The binder covered a broad surface of a PRC-barrel domain-containing protein from Janibacter: an N-terminal loop, the helix after it, several strands and a loop nearer the C-terminus. All structures and binding outcomes here were predictions, with no affinity measurements behind them.

Target sequence: MKGKQMVVPDEGTSRALCRYLGRRVHSTDGRTLGVVADVLADARSGAVQWLVVRVAGMRPRYRTVPVNVSIEVRGRLVVPTSRHMLLAGPPVELGVALTSPDELRLRAHWTTH

Starting minibinder, 94 residues: MPKNAKHPGFGGRLIPYFLLKRGLITKEEYNNAPEDVLDAFFDFFKRLSETDDEEAHFEALRRVLRKLKRETGIEVSDEEIRKILDEIIEERRQ

Predicted complex (target, then binder):
Amino acid sequence: MKGKQMVVPDEGTSRALCRYLGRRVHSTDGRTLGVVADVLADARSGAVQWLVVRVAGMRPRYRTVPVNVSIEVRGRLVVPTSRHMLLAGPPVELGVALTSPDELRLRAHWTTH
Amino acid sequence: MPKNAKHPGFGGRLIPYFLLKRGLITKEEYNNAPEDVLDAFFDFFKRLSETDDEEAHFEALRRVLRKLKRETGIEVSDEEIRKILDEIIEERRQ
Repeated sequence: MKGKQMVVPDEGTSRALCRYLGRRVHSTDGRTLGVVADVLADARSGAVQWLVVRVAGMRPRYRTVPVNVSIEVRGRLVVPTSRHMLLAGPPVELGVALTSPDELRLRAHWTTH
Repeated sequence: MPKNAKHPGFGGRLIPYFLLKRGLITKEEYNNAPEDVLDAFFDFFKRLSETDDEEAHFEALRRVLRKLKRETGIEVSDEEIRKILDEIIEERRQ
């Protein structure tokens, strides 16, 4: 523990966390997909590009959705996917940085679905 | 190709971030904040999204800070908790 340096989010990242964290995520057909559990910010620019969703269910499973396809409706987020398609995407872990290869896989998933 | 393209915001650090920003903890205390408060922290934000009950929100945030106090000894007054809560609520309206 001593000697660890934890990332301090910049103002933009912290505002995005405040805005999105805990919001319900629904598919475009109205079904609940889960809740936002984190955001992923670009390592160079600091721009938030992905939301990490804790998928509804008994076990904690995390998947990402792009911010740019998410629409805020009455305090919820609506995304153009289904539970099946979301779970078919690459899993992520809370608090773990996303590598360039992992992001490429995520982008491919969202462009084909 | 860079190895790390995206960094997590990691919501478990948002409350410690507010404490650091307000001068209530040091950077070392921020670095050492225990990750095992994560469930209480996540519960707080989920309650913010699911209810309009401000007193329930305050108590949920207070529970996060009580757990942090047990792990670290950091004590935050009810007045400061309310200020942090008000700031979070204001940001969510943006």

The binder's short strand and the following loop, K6 to G11, ran along target residues D38 to A43. Its first two helices met the target's N-terminal loop and helix, while its third and fifth lay around target C18 to R24. Each variant was made from the working design, meaning the best one so far, and compared with it.

P8A with R92F was predicted to be very harmful. Binder P8 had rested against target G95, V96 and A97, and R92 had hydrogen-bonded to the backbone of target C18 and L21. Alanine lacks proline's rigidity and a phenylalanine side chain cannot make those bonds, but no reliable complex emerged to show which mattered.

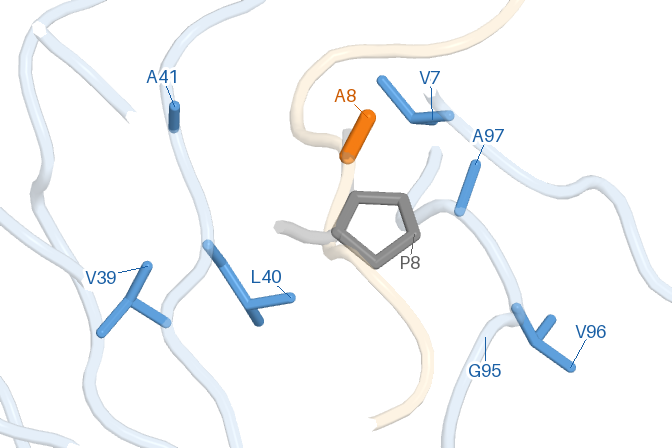
P8A near target V39 to A41 and G95 to A97, with the old side chain gray, the new one orange and target residues blue. Each close-up shows one of several predicted models, with close polar atoms joined by dashes; the text follows the consensus of the predictions, so the two can differ.

The pair R13I and Y17Q was also predicted to be very harmful, leaving the binder's placement uncertain. Binder R13 had touched target M6, while Y17 had covered target V8, P9 and S14. Shorter side chains may have loosened the hold on the target's N-terminal region.

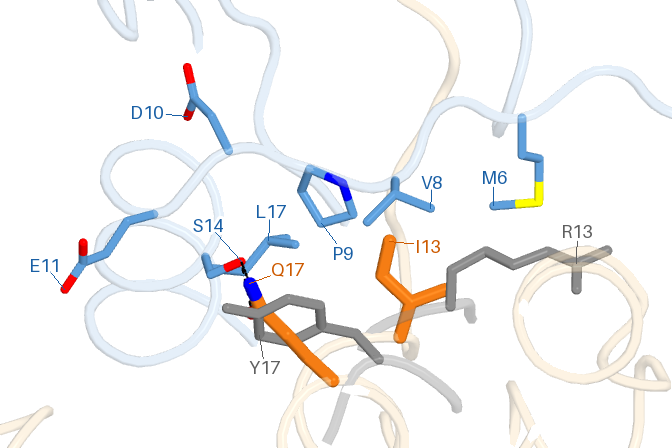
Y17Q and R13I beside target M6, V8, P9 and S14.

Combining P2N with F45L was predicted to be harmless, though without benefit, and neither was kept. Binder position 2 had no lasting contact in either form. Leucine at 45 preserved the contact with target L21 and added G22, suggesting that an aromatic ring was not essential there.

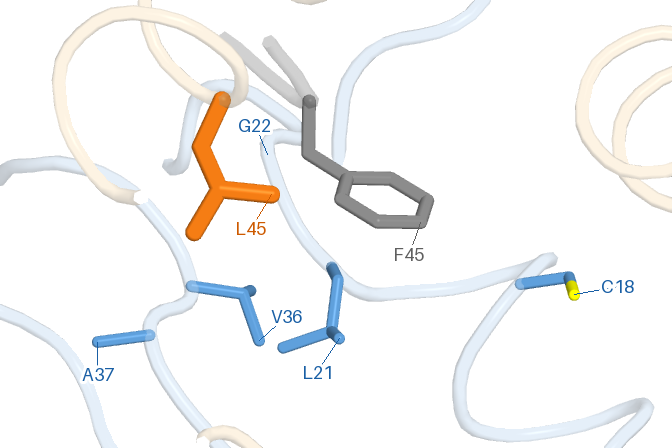
F45L beside target L21 and G22.

For R13M with R92Y, the predicted effect was very harmful. The binder's arginines had supplied packing against target M6 and hydrogen bonds to the backbone of target C18 and L21. No dependable model of the complex resulted, so the cost of each replacement remained unknown.

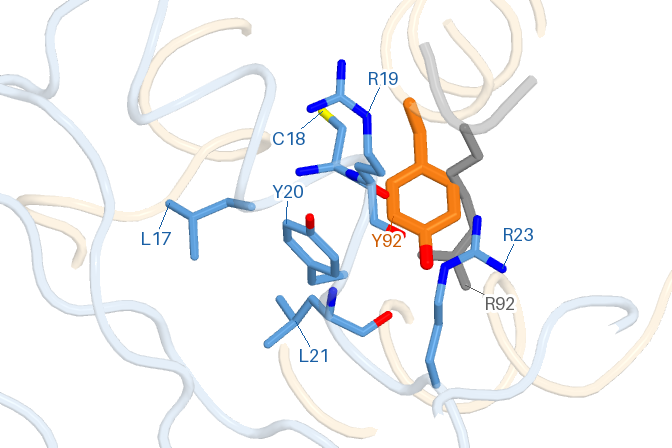
R92Y near target C18, L21 and R23, with the variant overlaid on the earlier design's pose.

N32W and F41W together were predicted to be harmless, a neutral result that left the working design unchanged. Binder position 32 made no persistent contact before or after, and W41 gave up the contact F41 had with target L21. Neither large ring found a partner on the target.

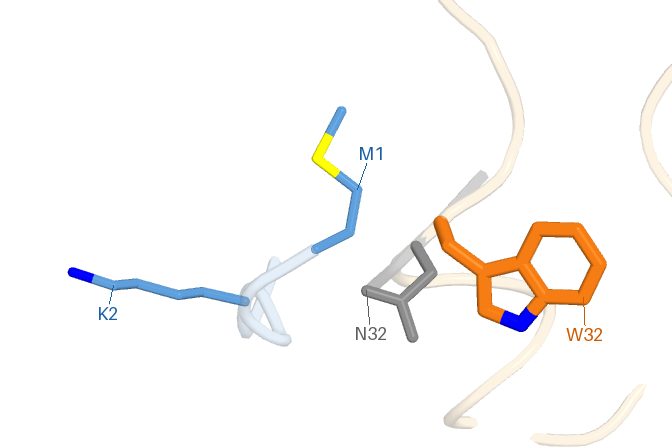
N32W with target M1 and K2.

A variant carrying K21I and E28Y was predicted to be very harmful and could not be placed reliably. Neither binder residue had been in steady contact with the target, so the contacts did not explain this result.

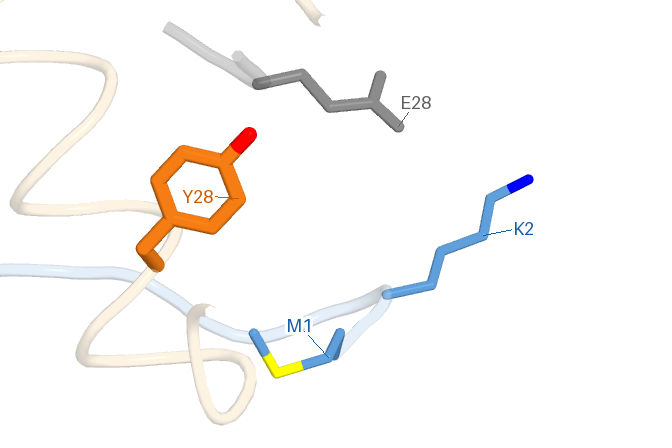
E28Y with target M1 and K2, the variant overlaid on the earlier design's pose.

F18D with R92K was predicted to be very harmful, and gave no trustworthy bound structure. Both original binder residues had met target C18, F18 by packing and R92 by hydrogen bonding. Aspartate may have been too polar for that spot, and lysine, although still positive, lacks arginine's reach and broad hydrogen-bonding group.

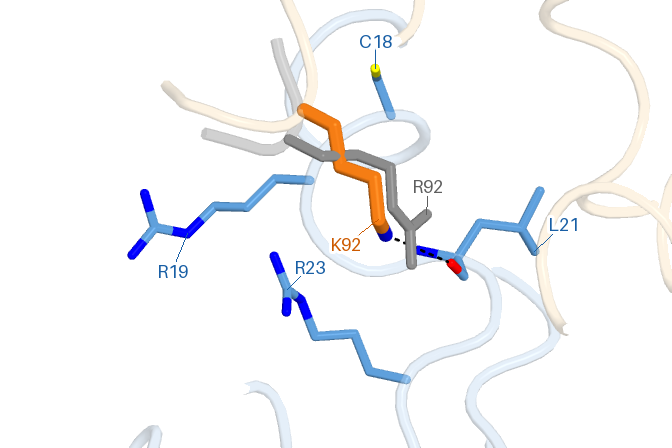
R92K near target C18, R19, L21 and R23.

K6E paired with R92I came out as harmful in the prediction. Binder K6 had formed salt bridges with target D42 and E103 and a hydrogen bond with Q49. E6 made only a backbone bond to target A43, plausibly because the acidic site repelled it. Binder I92 touched target C18 but lost the arginine's hydrogen bonds.

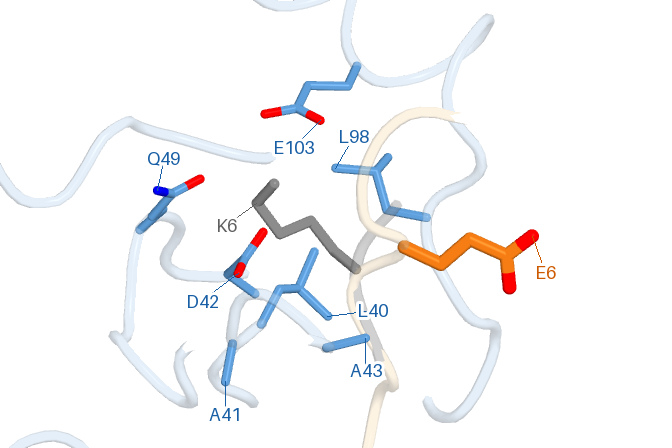
K6E near target D42, A43, Q49 and E103.

Together, F42T and F45L were predicted to be harmful. The binder's phenylalanines had packed against target A37 and L21, respectively, whereas their replacements only grazed that surface. Since F45L had been tolerated earlier, the likelier cause was the small, polar threonine or the loss of both rings at once.

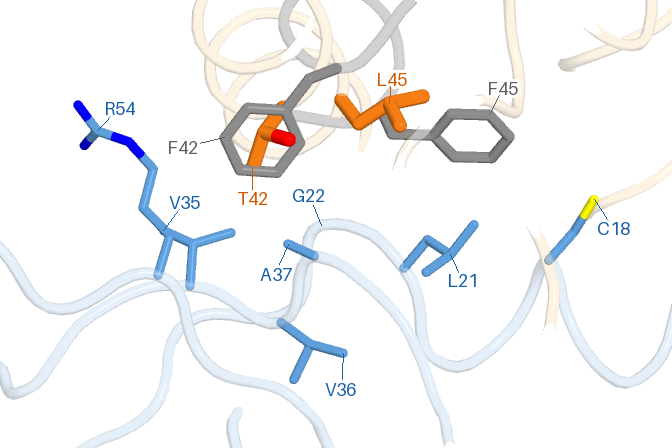
F42T and F45L facing target L21, G22 and A37.

The prediction for L20Q with R92A was very harmful. Binder position 20 lost its hydrophobic contact with target V8, and A92 made none of the former bonds around target C18 to R23. The binder shifted, leaving A92 brushing target V8 and binder Y30 against target L94.

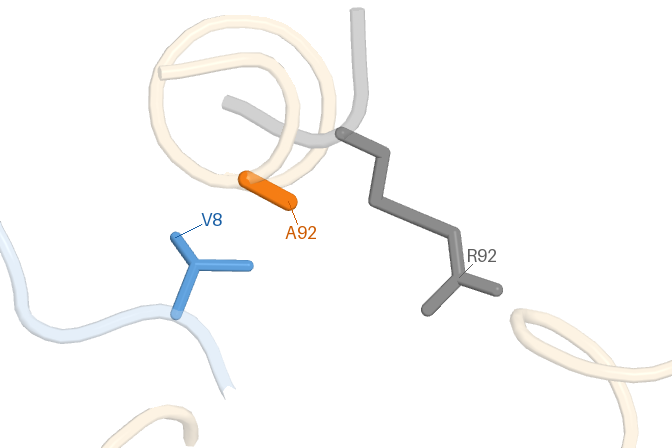
R92A near target V8, with the old binder overlaid on the new pose.

H7Y with G12D was predicted to be helpful, and both entered the working design. Binder H7 had paired with the backbone of target A41 and touched A43. Y7 instead occupied the site previously held by binder K6, packing against target L40 to D42, Q49 and L98 and hydrogen-bonding to W50 and E103. Binder position 12 had no stable contact either way, so tyrosine seemed the likelier contributor, though it was not tested alone.

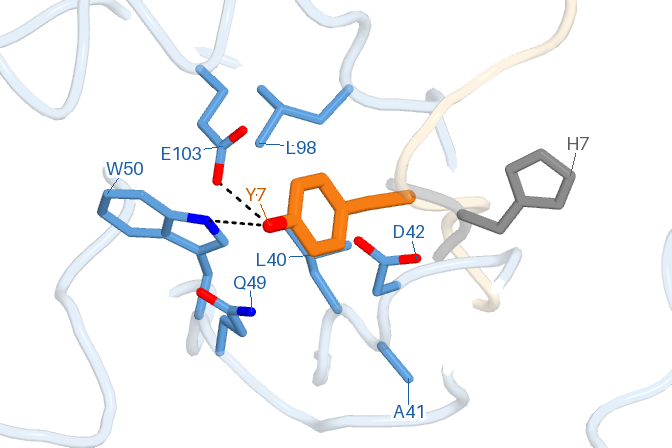
H7Y among target L40, D42, W50, L98 and E103.

K46E and H57Y were predicted to be helpful as a pair and were carried forward. Binder K46 had sat near the like charge of target R24, so glutamate, which lightly touched target G22 and V35, may have relieved a repulsion. Position 57 stayed out of regular contact. Binder Y7 meanwhile lost its packing against target L40 and A41, suggesting that the strand's arrangement was not fixed.

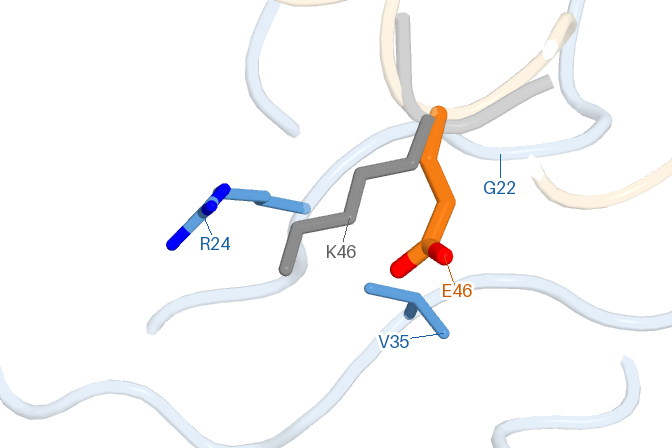
K46E near target G22, R24 and V35.

Introducing L14P and S49G was predicted to be very harmful. Binder L14 had lain against target S14, L17, C18 and L21, but proline reached only L21, while G49 lost the serine's bonds to the backbone of target G22 and R23. The binder also moved. Both new residues tend to destabilize helices, which may have added to the damage.

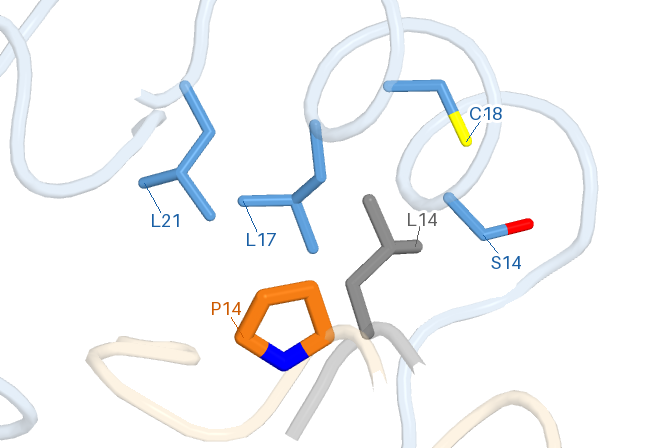
L14P beside target S14, L17, C18 and L21.

G11K with R92Y was likewise very harmful in the prediction, with no convincing placement. The backbone of binder G11 had bonded to target D38, and a long side chain may have disturbed that loop. Tyrosine also replaced the arginine that had bonded to target C18 and L21 and leaned on R19.

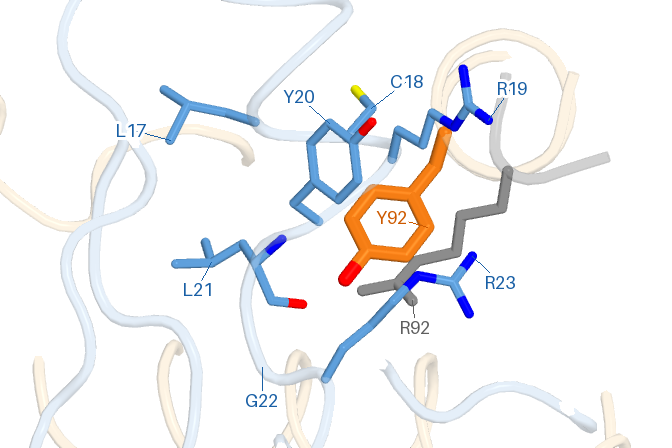
R92Y near target C18, R19 and L21, with the variant overlaid on the earlier design's pose.

F10Y plus F45L was predicted to be very harmful. Binder position 10 kept its contacts with target V7 and D38 but exchanged G95 for P9, T13 and L17 as the binder shifted. L45 still met target L21, as it had when tolerated, so the added hydroxyl at position 10 was the stronger suspect.

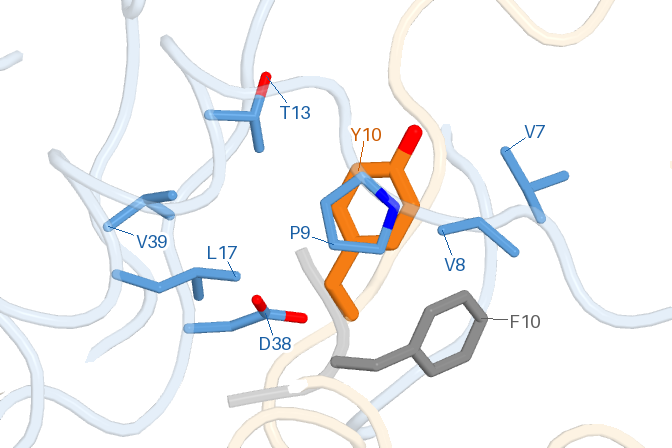
F10Y among target V7, P9, T13, L17 and D38.

With F18Y and L20R, the predicted result was very harmful. In an altered binding position, binder Y18 only skimmed target C18, where phenylalanine had packed, and R20 lost the leucine's contact with target V8. Both substitutions added polarity to largely nonpolar contacts, which may account for the loss.

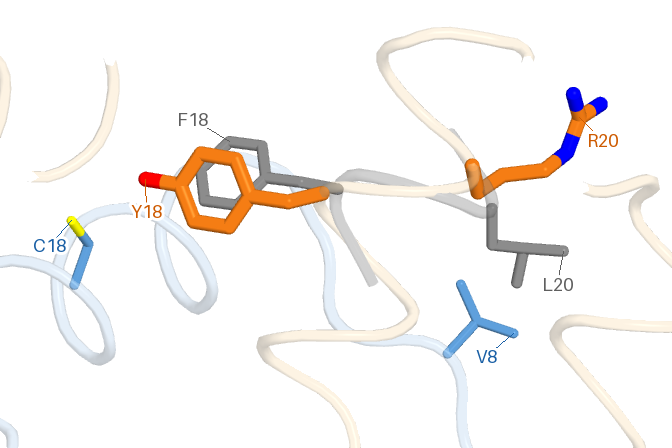
F18Y and L20R with target C18 and V8.

The combination of E35D and E91F was predicted to be helpful and joined the working design. Binder position 35 had no consistent contact in either form. F91 lay against target R15 and C18 as glutamate had, and binder I88 and R92 gained packing against C18. The ring may have made a snugger nonpolar cluster around that cysteine, although its effect was not isolated.

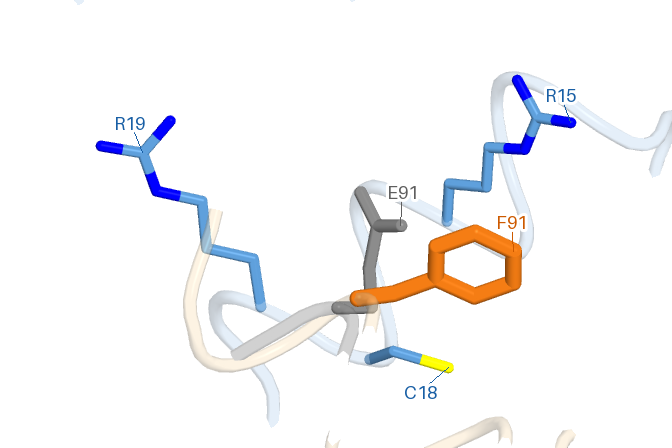
E91F beside target R15, C18 and R19.

N4R with F10P was predicted to be harmless but no improvement, and was not retained. Binder R4 rested on target A97, replacing faint contacts with D42, S100 and E103. P10 kept target V7 but lost M6, G95 and the backbone bond to D38. Either those contacts were dispensable or R4 compensated for them.

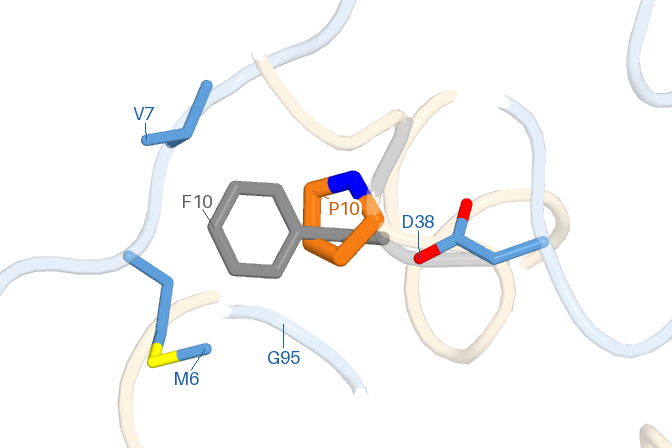
F10P near target M6, V7, D38 and G95.

G9Y together with L14K was predicted to be very harmful, yielding no credible complex. The backbone of binder G9 had bonded to target D38 and V39, where tyrosine may not have fitted. Lysine at 14 would also have brought a charge against the nonpolar target residues L17, C18 and L21.

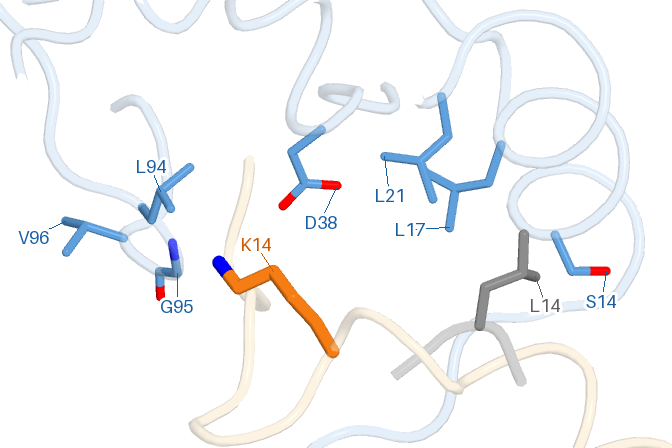
L14K near target S14, L17 and L21, with the variant overlaid on the earlier design's pose.

The best design overall carried H7Y, G12D, E35D, K46E, H57Y and E91F. It was predicted to be far better than the starting design, with a confidently modelled interface.

Final sequence: MPKNAKYPGFGDRLIPYFLLKRGLITKEEYNNAPDDVLDAFFDFFERLSETDDEEAYFEALRRVLRKLKRETGIEVSDEEIRKILDEIIEFRRQ

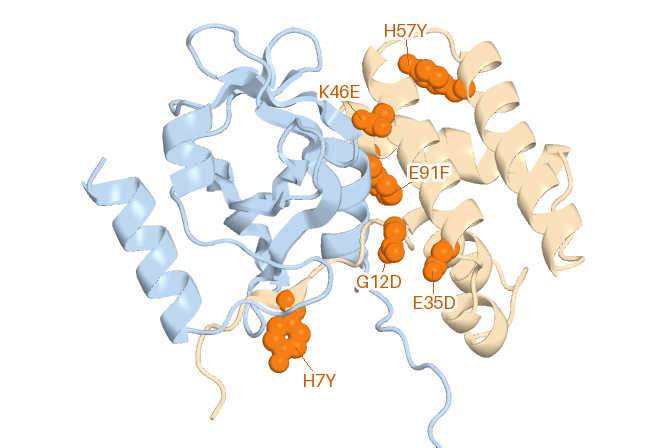
The whole final complex, with the target pale blue, the binder pale orange and side chains that differ from the start as orange spheres.

The predictions favored a binder whose strand and loop hydrogen-bonded along target D38 to A43, with proline at 8 and glycines at 9 and 11. In the final model, binder K6 again sat between target D42 and E103, a site suited to a positive side chain, while Y7 touched target A43 and A97. Nonpolar or aromatic binder residues carried much of the rest: Y17, L20 and Y30 around target V8; L14, F18, I88 and F91 around target C18; and F42 and F45 against target L21. Near target R24 and R54, acidic side chains were favored, with binder E50 and E46 forming the respective salt bridges.

The predictions also favored keeping binder R92, which bonded to the backbone at the end of the target helix, and R13, against target M6, since every variant replacing either fared worse. They argued against an acid at binder position 6, bulk at 9 or 11, proline at 14, and added polarity at 14, 18, 20 or 42. Because the substitutions came in pairs, these preferences for individual positions remained inferences.